# Filling a Greasy Groove Ringed with Charge: A Helical Binder on RecX

The target is RecX, a bacterial regulatory protein known for restraining the recombinase RecA. The site poses a mixed chemical problem. Nonpolar residues (L85, V102, I124, I127, W128) offer surfaces to bury, while charged ones (D94, K98, R105, D120, K130, K131) stand among them and demand partners of opposite sign. A binder must satisfy both kinds of neighbor at once.

Target, RecX: MEMVMARKNVGKSGETGERSVDHDMMLQSRSENNDQEKFAEYVKAHGAESQFLTLEDERHLLRAAVARFDISFDEARWLASGILLESGVALESDLDSKIEGVLQRFAKTGKKVTKAEFEDAVAIYRIWAKKGIGNLQVREKLKRIIENNPWKVGRSRYLRSRRWFRKIDSD

The binder is a 66-residue minibinder. Helix 1 runs along D120, I124 and I127, helix 3 lies across K98, V102 and W128, and an N-terminal loop comes near E86 and S87.

Starting design: NKKKISKEELDELLEEVKEVLSKYFSKEEVDDLNRRMERMFKEYGGDADFNEVLDEIHEFILNGSQ

Predicted complex (target, then binder):
């Protein structure tokens, strides 16, 4: 028994919708490709000025996509990220993901993130960001990452307390 | 901001990172990172993409000591 169910499903979603979508996609694709090229040139011109781009910088580029170019949010994010990474720009969004992995390894290996490991993670992040972000800002960032995960922090060797972590200025 | 990183720039980056890595990895493991980076750099024809260098260092930190 051959299934005609795919034809039924295609008939519902594919009857006018997919055929109309194909035509509309061609027209929209031409328009979006032109605006994608303009946005890509915008990203290269503005992104290459920095060695490190913050989340706010990326947000600005995405706002430009919505305001100036006929390009979807997802396409703008994908295109900007790809161009910037290929251009050798350090992205805060990318580095946040990477440092979270490092902290997870520390937390799993030693069951806690120690103060020494935290300080080493701060140093690594700043190296990866090409020193484009301040020490205090990185500390606050890593504190938030740790707080958003089920990881414990170690006690200070000298004070035998977690006060070193609690006293990091963030919210 | 160049798309590629020179051998000299790679060496400087590695020296900074190795100061931290030496606390967690043996000299032999860090030397292995150096060999991996040199192979990658040679494969790219004498230049490397900065973010590919970062990705390799990151992978080494996560998995390199097996």
């Amino acid at each position: 028994m051959e299934m005609v169910m795919a034809r039924k499903n295609v008939g519902k979603s594919g009857e006018t919708g997919e055929r109309s979508v194909d035509h509309d996609m061609m027209l929209q694709s031409r328009s979006e490709n032109n605006d994608q090229e303009k946005f890509a040139e915008y990203v290269k011109a503005h992104g290459a000025e920095s060695q490190f781009l913050t989340l706010e910088d990326e947000r600005h580029l995405l706002r430009a996509a919505v305001a100036r170019f006929d390009i979807s949010f997802d396409e703008a994010r994908w295109l900007a990220s790809g161009i910037l990474l290929e251009s050798g720009v350090a992205l805060e969004s990318d580095l946040d993901s990477k440092i979270e992995g490092v902290l997870q390894r520390f937390a799993k290996t030693g069951k806690k993130v120690t103060k020494a490991e935290f300080e080493d993670a701060v140093a690594i992040y700043r190296i990866w960001a090409k020193k484009g972000i301040g020490n205090l800002q990185v500390r606050e960032k890593l504190k938030r990452i740790i707080e958003n995960n089920p990881w414990k922090v170690g006690r200070s060797r000298y004070l035998r307390s977690r006060r070193w972590f609690r006293k990091i200025d963030s919210d | 901001n160049k798309k590629k990183i020179s051998k000299e720039e790679l060496d400087e980056l590695l020296e900074e990172v190795k100061e931290v890595l030496s606390k967690y990895f043996s000299k032999e493991e860090v030397d292995d990172l150096n060999r991996r980076m040199e192979r990658m750099f040679k494969e790219y024809g004498g230049d490397a993409d900065f973010n590919e260098v970062l990705d390799e260092i990151h992978e080494f930190i996560l998995n390199g000591s097996q």

Every structure and every outcome here is computed by a model, not measured, so whether any of these designs really binds is unknown. Each step alters the parent, meaning the best design so far.

## Step 1: F50L

F50 opens helix 3 of the binder, with its ring against the target's G88 and K130. The substitution keeps the residue nonpolar but exchanges the aromatic ring for a smaller, branched chain.

The variant is predicted to bind far worse, and the parent stays. The model settles on no reliable placement for L50, so its contacts cannot be read. Lost aromatic surface beside K130 is a possible reason, no more.

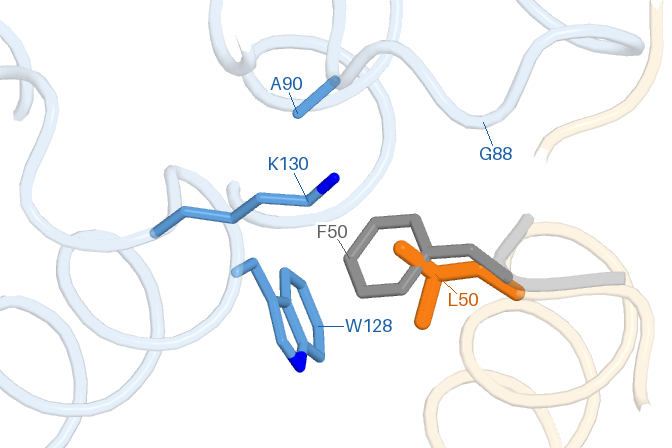
F50L, with the old side chain in gray, the new one in orange and the target's G88, A90, W128 and K130 in blue; the variant is laid onto the earlier design's pose. The close-ups each come from a single predicted structure, whose polar contacts are dashed; the discussion ignores those that don't recur across predictions.

## Step 2: V20W and F50L

V20 sits mid-helix 1, against the target's D120 and I124. Here it becomes tryptophan, far bulkier, while F50 again becomes leucine.

The pair is predicted to bind far worse than the parent, which is kept. Neither new side chain has a dependable modelled position. Tryptophan may be too large for this spot, but F50L does as badly alone, so the pair cannot show what V20W contributes.

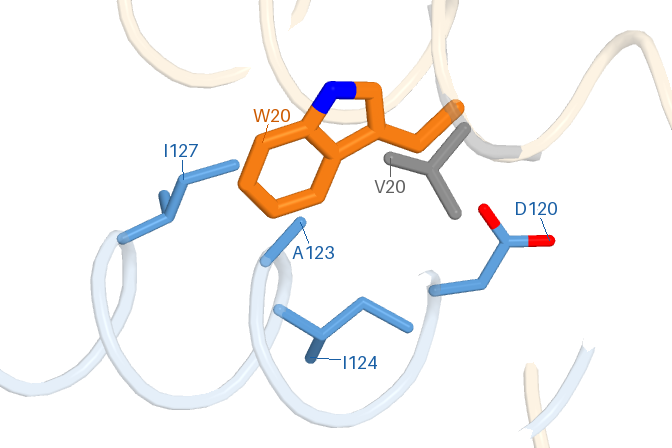
V20W beside the target's D120, A123, I124 and I127, laid onto the earlier design's pose.

## Step 3: K3F

K3 lies in the N-terminal loop and makes only marginal contact with the target's E86 and S87. The substitution replaces a long, positively charged chain with an aromatic ring.

The variant is predicted to bind about as well as the parent, so the parent is retained. F3 touches S50, Q51, S87, G88 and V89, and its backbone hydrogen-bonds to that of S87. The contacts do not explain why this larger footprint brings no predicted gain.

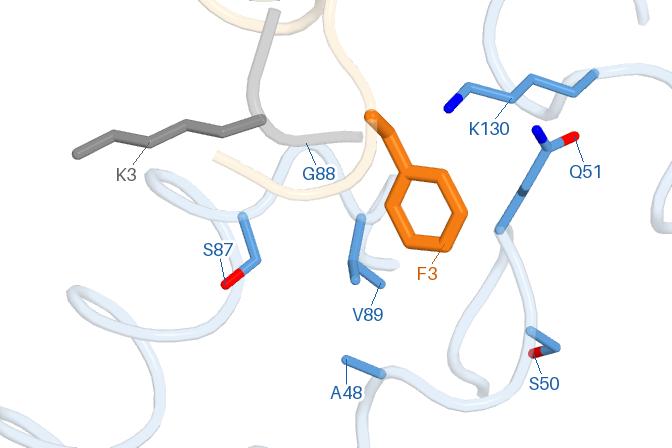
K3F near the target's A48, S50, Q51, S87, G88, V89 and K130.

## Step 4: N1Q and H58F

N1, at the binder's start, has no steady target contact. H58, on helix 3, lies against K98 and W128, and its side chain hydrogen-bonds to the backbone of K98. The substitutions lengthen the first residue slightly and turn the histidine into phenylalanine.

Together they are predicted to bind far worse, and the parent stands. Q1 still touches nothing steadily; F58 keeps K98 and W128 and adds V102, but gives up the hydrogen bond. That loss may matter, though the two substitutions are not separated.

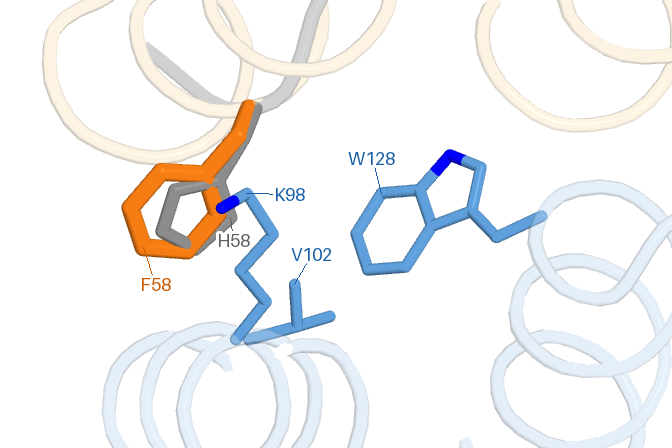
H58F against the target's K98, V102 and W128.

## Step 5: V20A

V20 still rests on D120 and I124 of the target. Alanine trims it to a single methyl group.

The variant is predicted to bind far worse, leaving the parent in place. The model offers no trustworthy pose for A20. The likely reason is size: alanine has too little nonpolar surface to cover what valine covered.

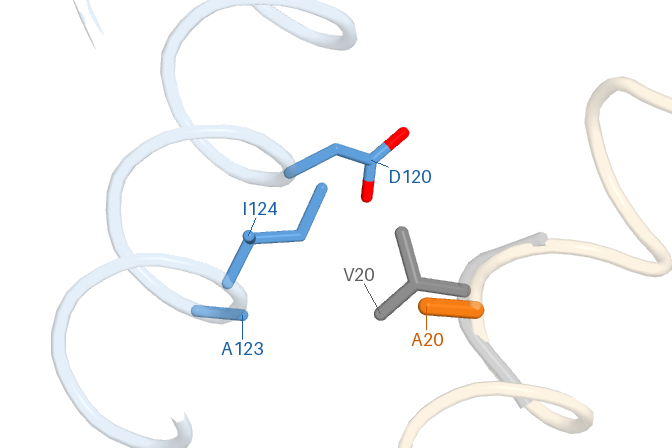
V20A beside the target's D120, A123 and I124, laid onto the earlier design's pose.

## Step 6: L54N and H58F

L54, on helix 3, packs against the target's W128, one helical turn before H58, which touches K98 and W128 and bonds to the K98 backbone. Leucine becomes polar asparagine, and histidine becomes phenylalanine.

The pair is predicted to bind better, and it becomes the new parent. N54 stays against W128 and its side chain hydrogen-bonds to that residue's backbone, while F58 reaches K98, V102 and W128. The design plausibly gains from a polar group meeting the backbone beside an aromatic one covering nonpolar surface. L54N is never tried alone, so the credit stays shared.

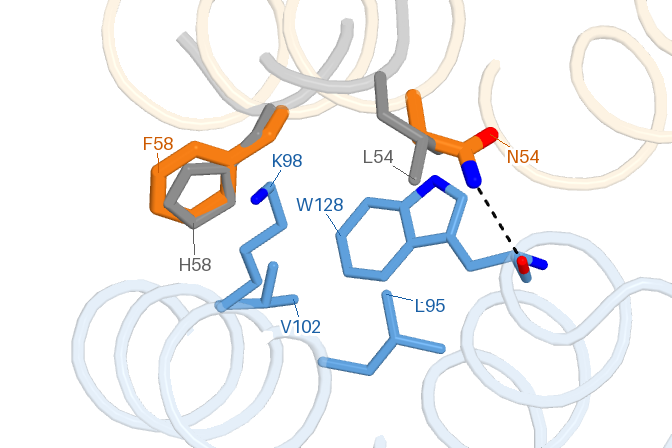
L54N and H58F around the target's L95, K98, V102 and W128.

## Step 7: G64T

G64 lies in the C-terminal tail, with no steady target contact. Threonine adds a small branched side chain with a hydroxyl.

The variant is predicted to bind worse, and the parent is kept. T64 gains a hydrogen bond from its own backbone to R105. Elsewhere, K3 loses its contacts with A48 and G88 and comes near the like-charged K130, which may outweigh that gain.

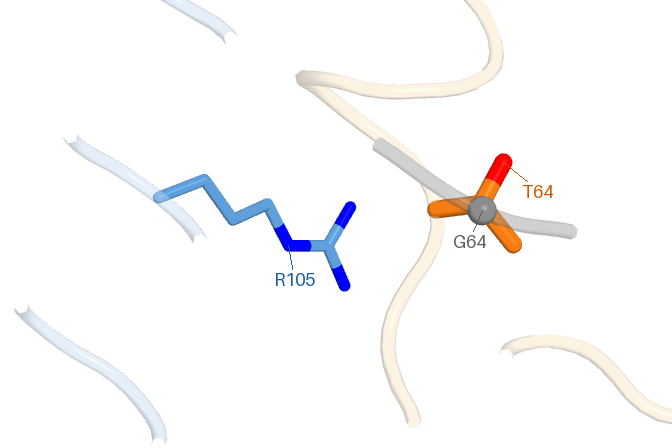
G64T near the target's R105.

## Step 8: E16A and F60L

E16, on helix 1, packs against the target's I127 and forms a salt bridge with K131. F60, on helix 3, has no steady target contact. The substitutions remove the acid and shrink the aromatic ring.

The pair is predicted to bind far worse, so the parent remains. A16 still meets I127, but the salt bridge to K131 is gone; L60 only grazes R105. Losing a negative charge opposite a lysine is a likely cause, though a share from F60L cannot be excluded.

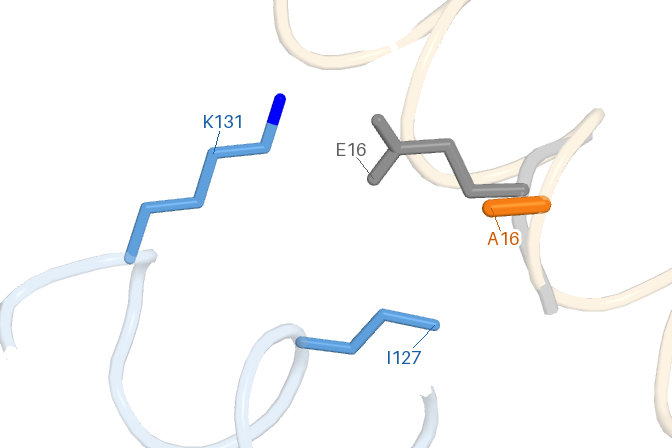
E16A beside the target's I127 and K131.

## Step 9: K23L

K23, further along helix 1, makes a salt bridge with the target's D120. Leucine is similar in reach but carries no charge.

The variant is predicted to bind far worse, and the parent does not change. L23 has no dependable modelled position. The probable reason is that D120 loses its positive partner and faces a nonpolar chain instead.

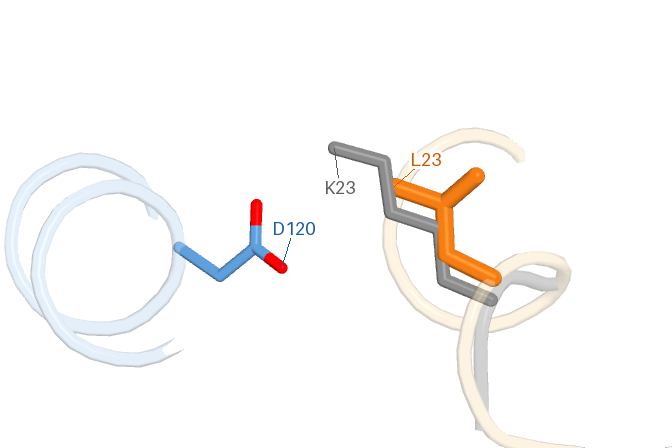
K23L beside the target's D120, laid onto the earlier design's pose.

## Step 10: V20I

V20 is unchanged so far in the parent, packed against D120 and I124. Isoleucine adds one carbon and keeps the branched, nonpolar character.

The variant is predicted to bind better and becomes the parent. I20 touches the same two residues, and K23 now also packs against D120. A slightly fuller nonpolar fit is the likely benefit, in keeping with alanine's poor result here.

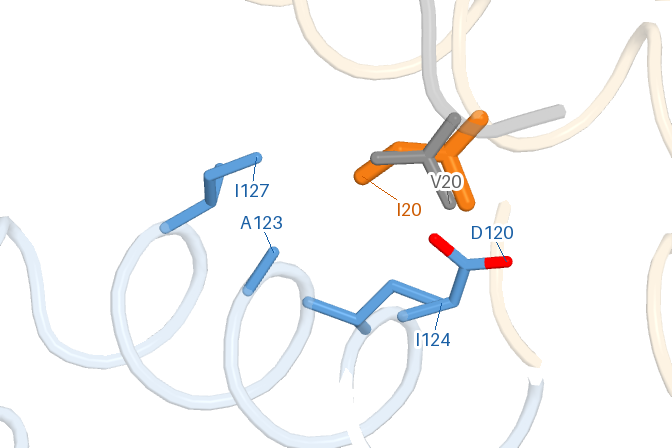
V20I among the target's D120, A123, I124 and I127.

## Step 11: L62K

L62, near the end of helix 3, packs against the target's G101. Lysine replaces its nonpolar chain with a long, charged one.

The variant is predicted to bind about as well as the parent, which is retained. K62 leaves G101 and only brushes R105, another positive residue. Contacts shift elsewhere too: E16 shows its salt bridge with K131, while F58 loses V102. These changes may offset one another.

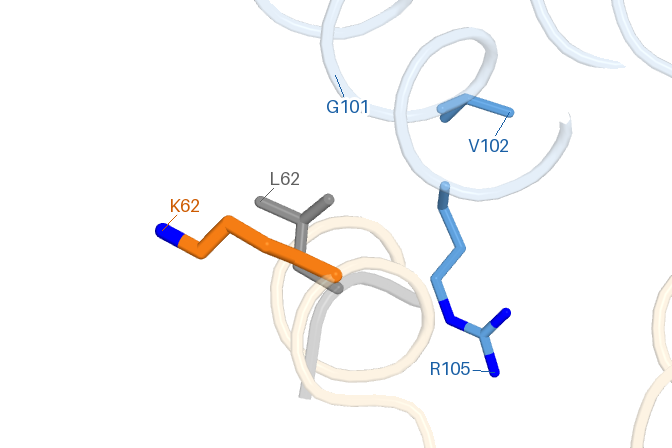
L62K near the target's G101, V102 and R105.

## Step 12: F50L

F50 now packs against the target's W128 and K130. The substitution is the one from step 1, this time on a parent carrying I20, N54 and F58.

The variant is predicted to bind better and becomes the parent. L50 keeps K130 but gives up W128, while E9 gains a salt bridge with K130 and K3 packs against S50 and Q51. The new charge pairing may help. The contacts do not settle why the same substitution fares so differently on the starting design, but its value evidently depends on the surroundings.

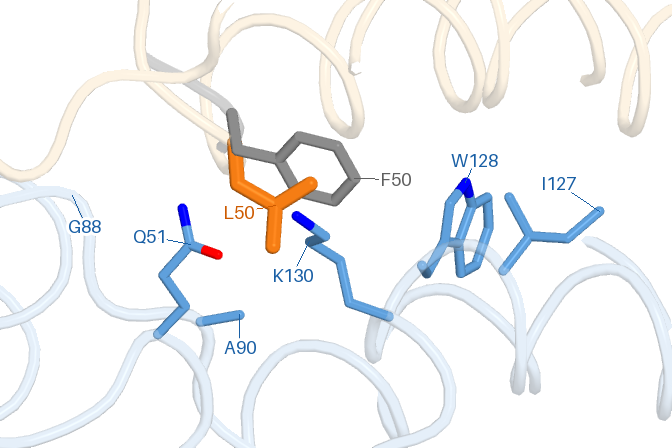
F50L near the target's Q51, G88, A90, I127, W128 and K130.

## Step 13: E9Q and I61L

E9, on helix 1, forms a salt bridge with the target's K130. I61, on helix 3, packs against V102, and its backbone hydrogen-bonds to R105. Glutamine removes the charge; leucine keeps the size but moves the branch.

The pair is predicted to bind far worse, and the parent holds. Q9 merely grazes K130, whereas L61 keeps its earlier contacts and adds I124 and W128. The lost charge pair is a reasonable suspect, but a poorer fit of leucine remains possible.

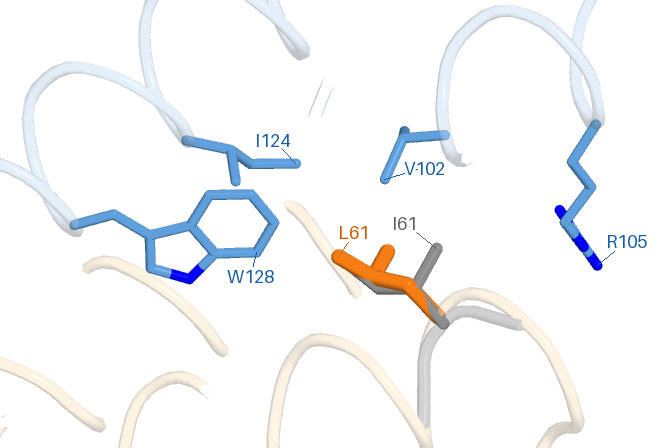
I61L near the target's V102, R105, I124 and W128.

## Step 14: K3N and L62I

K3 now packs against the target's A48, E49, S50, Q51 and G88, with a backbone-to-backbone hydrogen bond to S87. L62 only skims G101, V102 and R105. Lysine becomes short, neutral asparagine; leucine becomes isoleucine.

The pair is predicted to bind about as well as the parent, which is kept. N3 retains only G88, while I62 packs against G101. Much of the loop's contact appears to be worth little in the prediction, though I62 could be compensating.

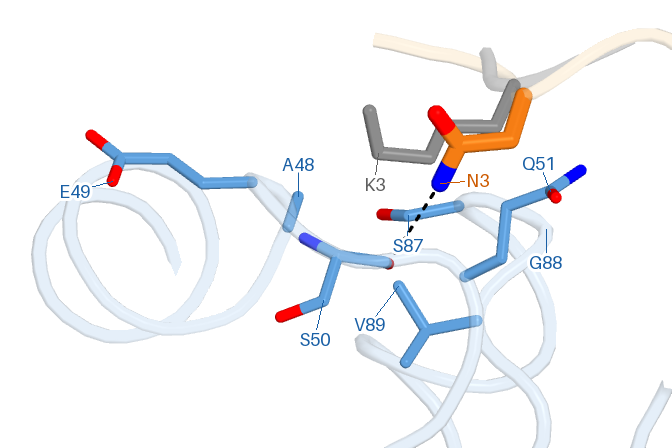
K3N near the target's A48, E49, S50, Q51, S87, G88 and V89.

## Step 15: I57L

I57, on helix 3, packs against the target's W128. Leucine has the same size and polarity but a different shape.

The variant is predicted to bind about as well, so the parent stays. L57 has little contact with W128, while I61 picks up I124. With nonpolar character and size preserved, a small effect is unsurprising.

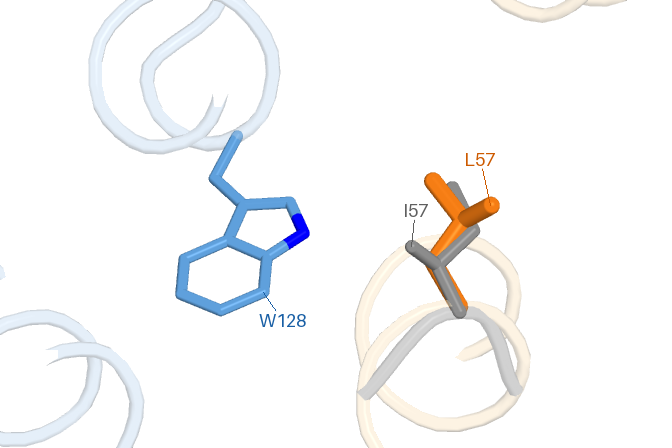
I57L beside the target's W128.

## Step 16: Y44G and G64T

Y44, on helix 2, and G64, in the tail, both lack steady target contact. One substitution strips away an aromatic side chain; the other repeats step 7's threonine on the current parent.

The pair is predicted to bind about as well as the parent, which is not replaced. G44 touches nothing steadily, and T64 again bonds to R105 through its backbone. That bond brings no predicted gain in either setting.

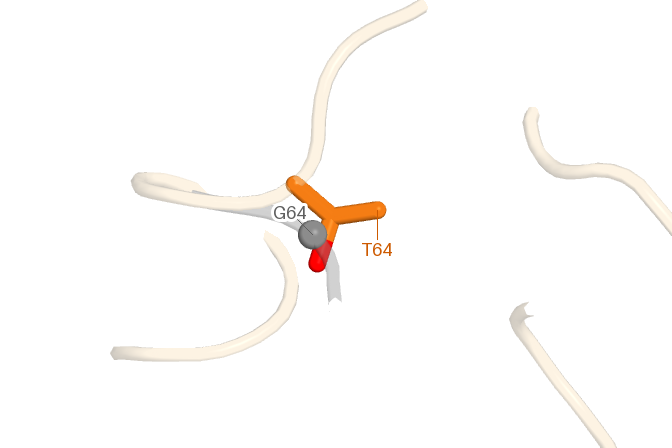
G64T, with no target residue close enough to be drawn.

## The design that results

The overall best is the design from step 12, which differs from the start by V20I, F50L, L54N and H58F. It is predicted to bind far better than the starting design, through an interface the model places confidently.

Final design: NKKKISKEELDELLEEVKEILSKYFSKEEVDDLNRRMERMFKEYGGDADLNEVNDEIFEFILNGSQ

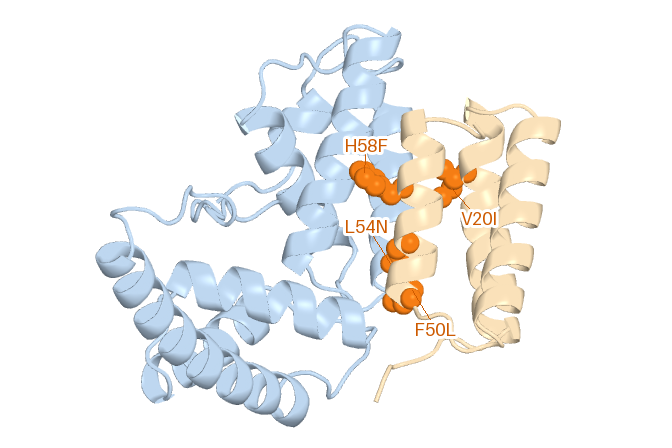
The whole final complex, with the target in pale blue, the binder in pale orange and the side chains that differ from the start as orange spheres.

## What this target wants from a binder

The predictions favor a nonpolar seam bordered by matched charges. On helix 1, position 20 wants a branched, medium-sized nonpolar chain against D120, A123 and I124: isoleucine is favored over valine, and alanine is too small. Tryptophan looks doubtful, though it was tried only alongside F50L.

The charges around that seam deserve protection. K23 should stay positive to pair with D120. E16 and E9 probably should stay negative, facing K131 and K130, although each was neutralized only together with another substitution.

On helix 3, asparagine at 54 and phenylalanine at 58 are favored as a pair, joining a hydrogen bond to the W128 backbone with cover over K98, V102 and W128. Phenylalanine at 58 does poorly alongside N1Q on the starting design, so it should not be assumed to help by itself. Leucine at 50 is favored only once the other three changes are present. Position 57 accepts either isoleucine or leucine, while I61 is best left alone until leucine is tested there separately.

The edges are more forgiving. Positions 3 and 62 tolerate quite different side chains with little predicted change, and threonine at 64 offers no advantage. What to avoid, then, is stripping charge from the helix 1 pairs, shrinking position 20, and judging a substitution by its contact list alone or by its result in a single parent.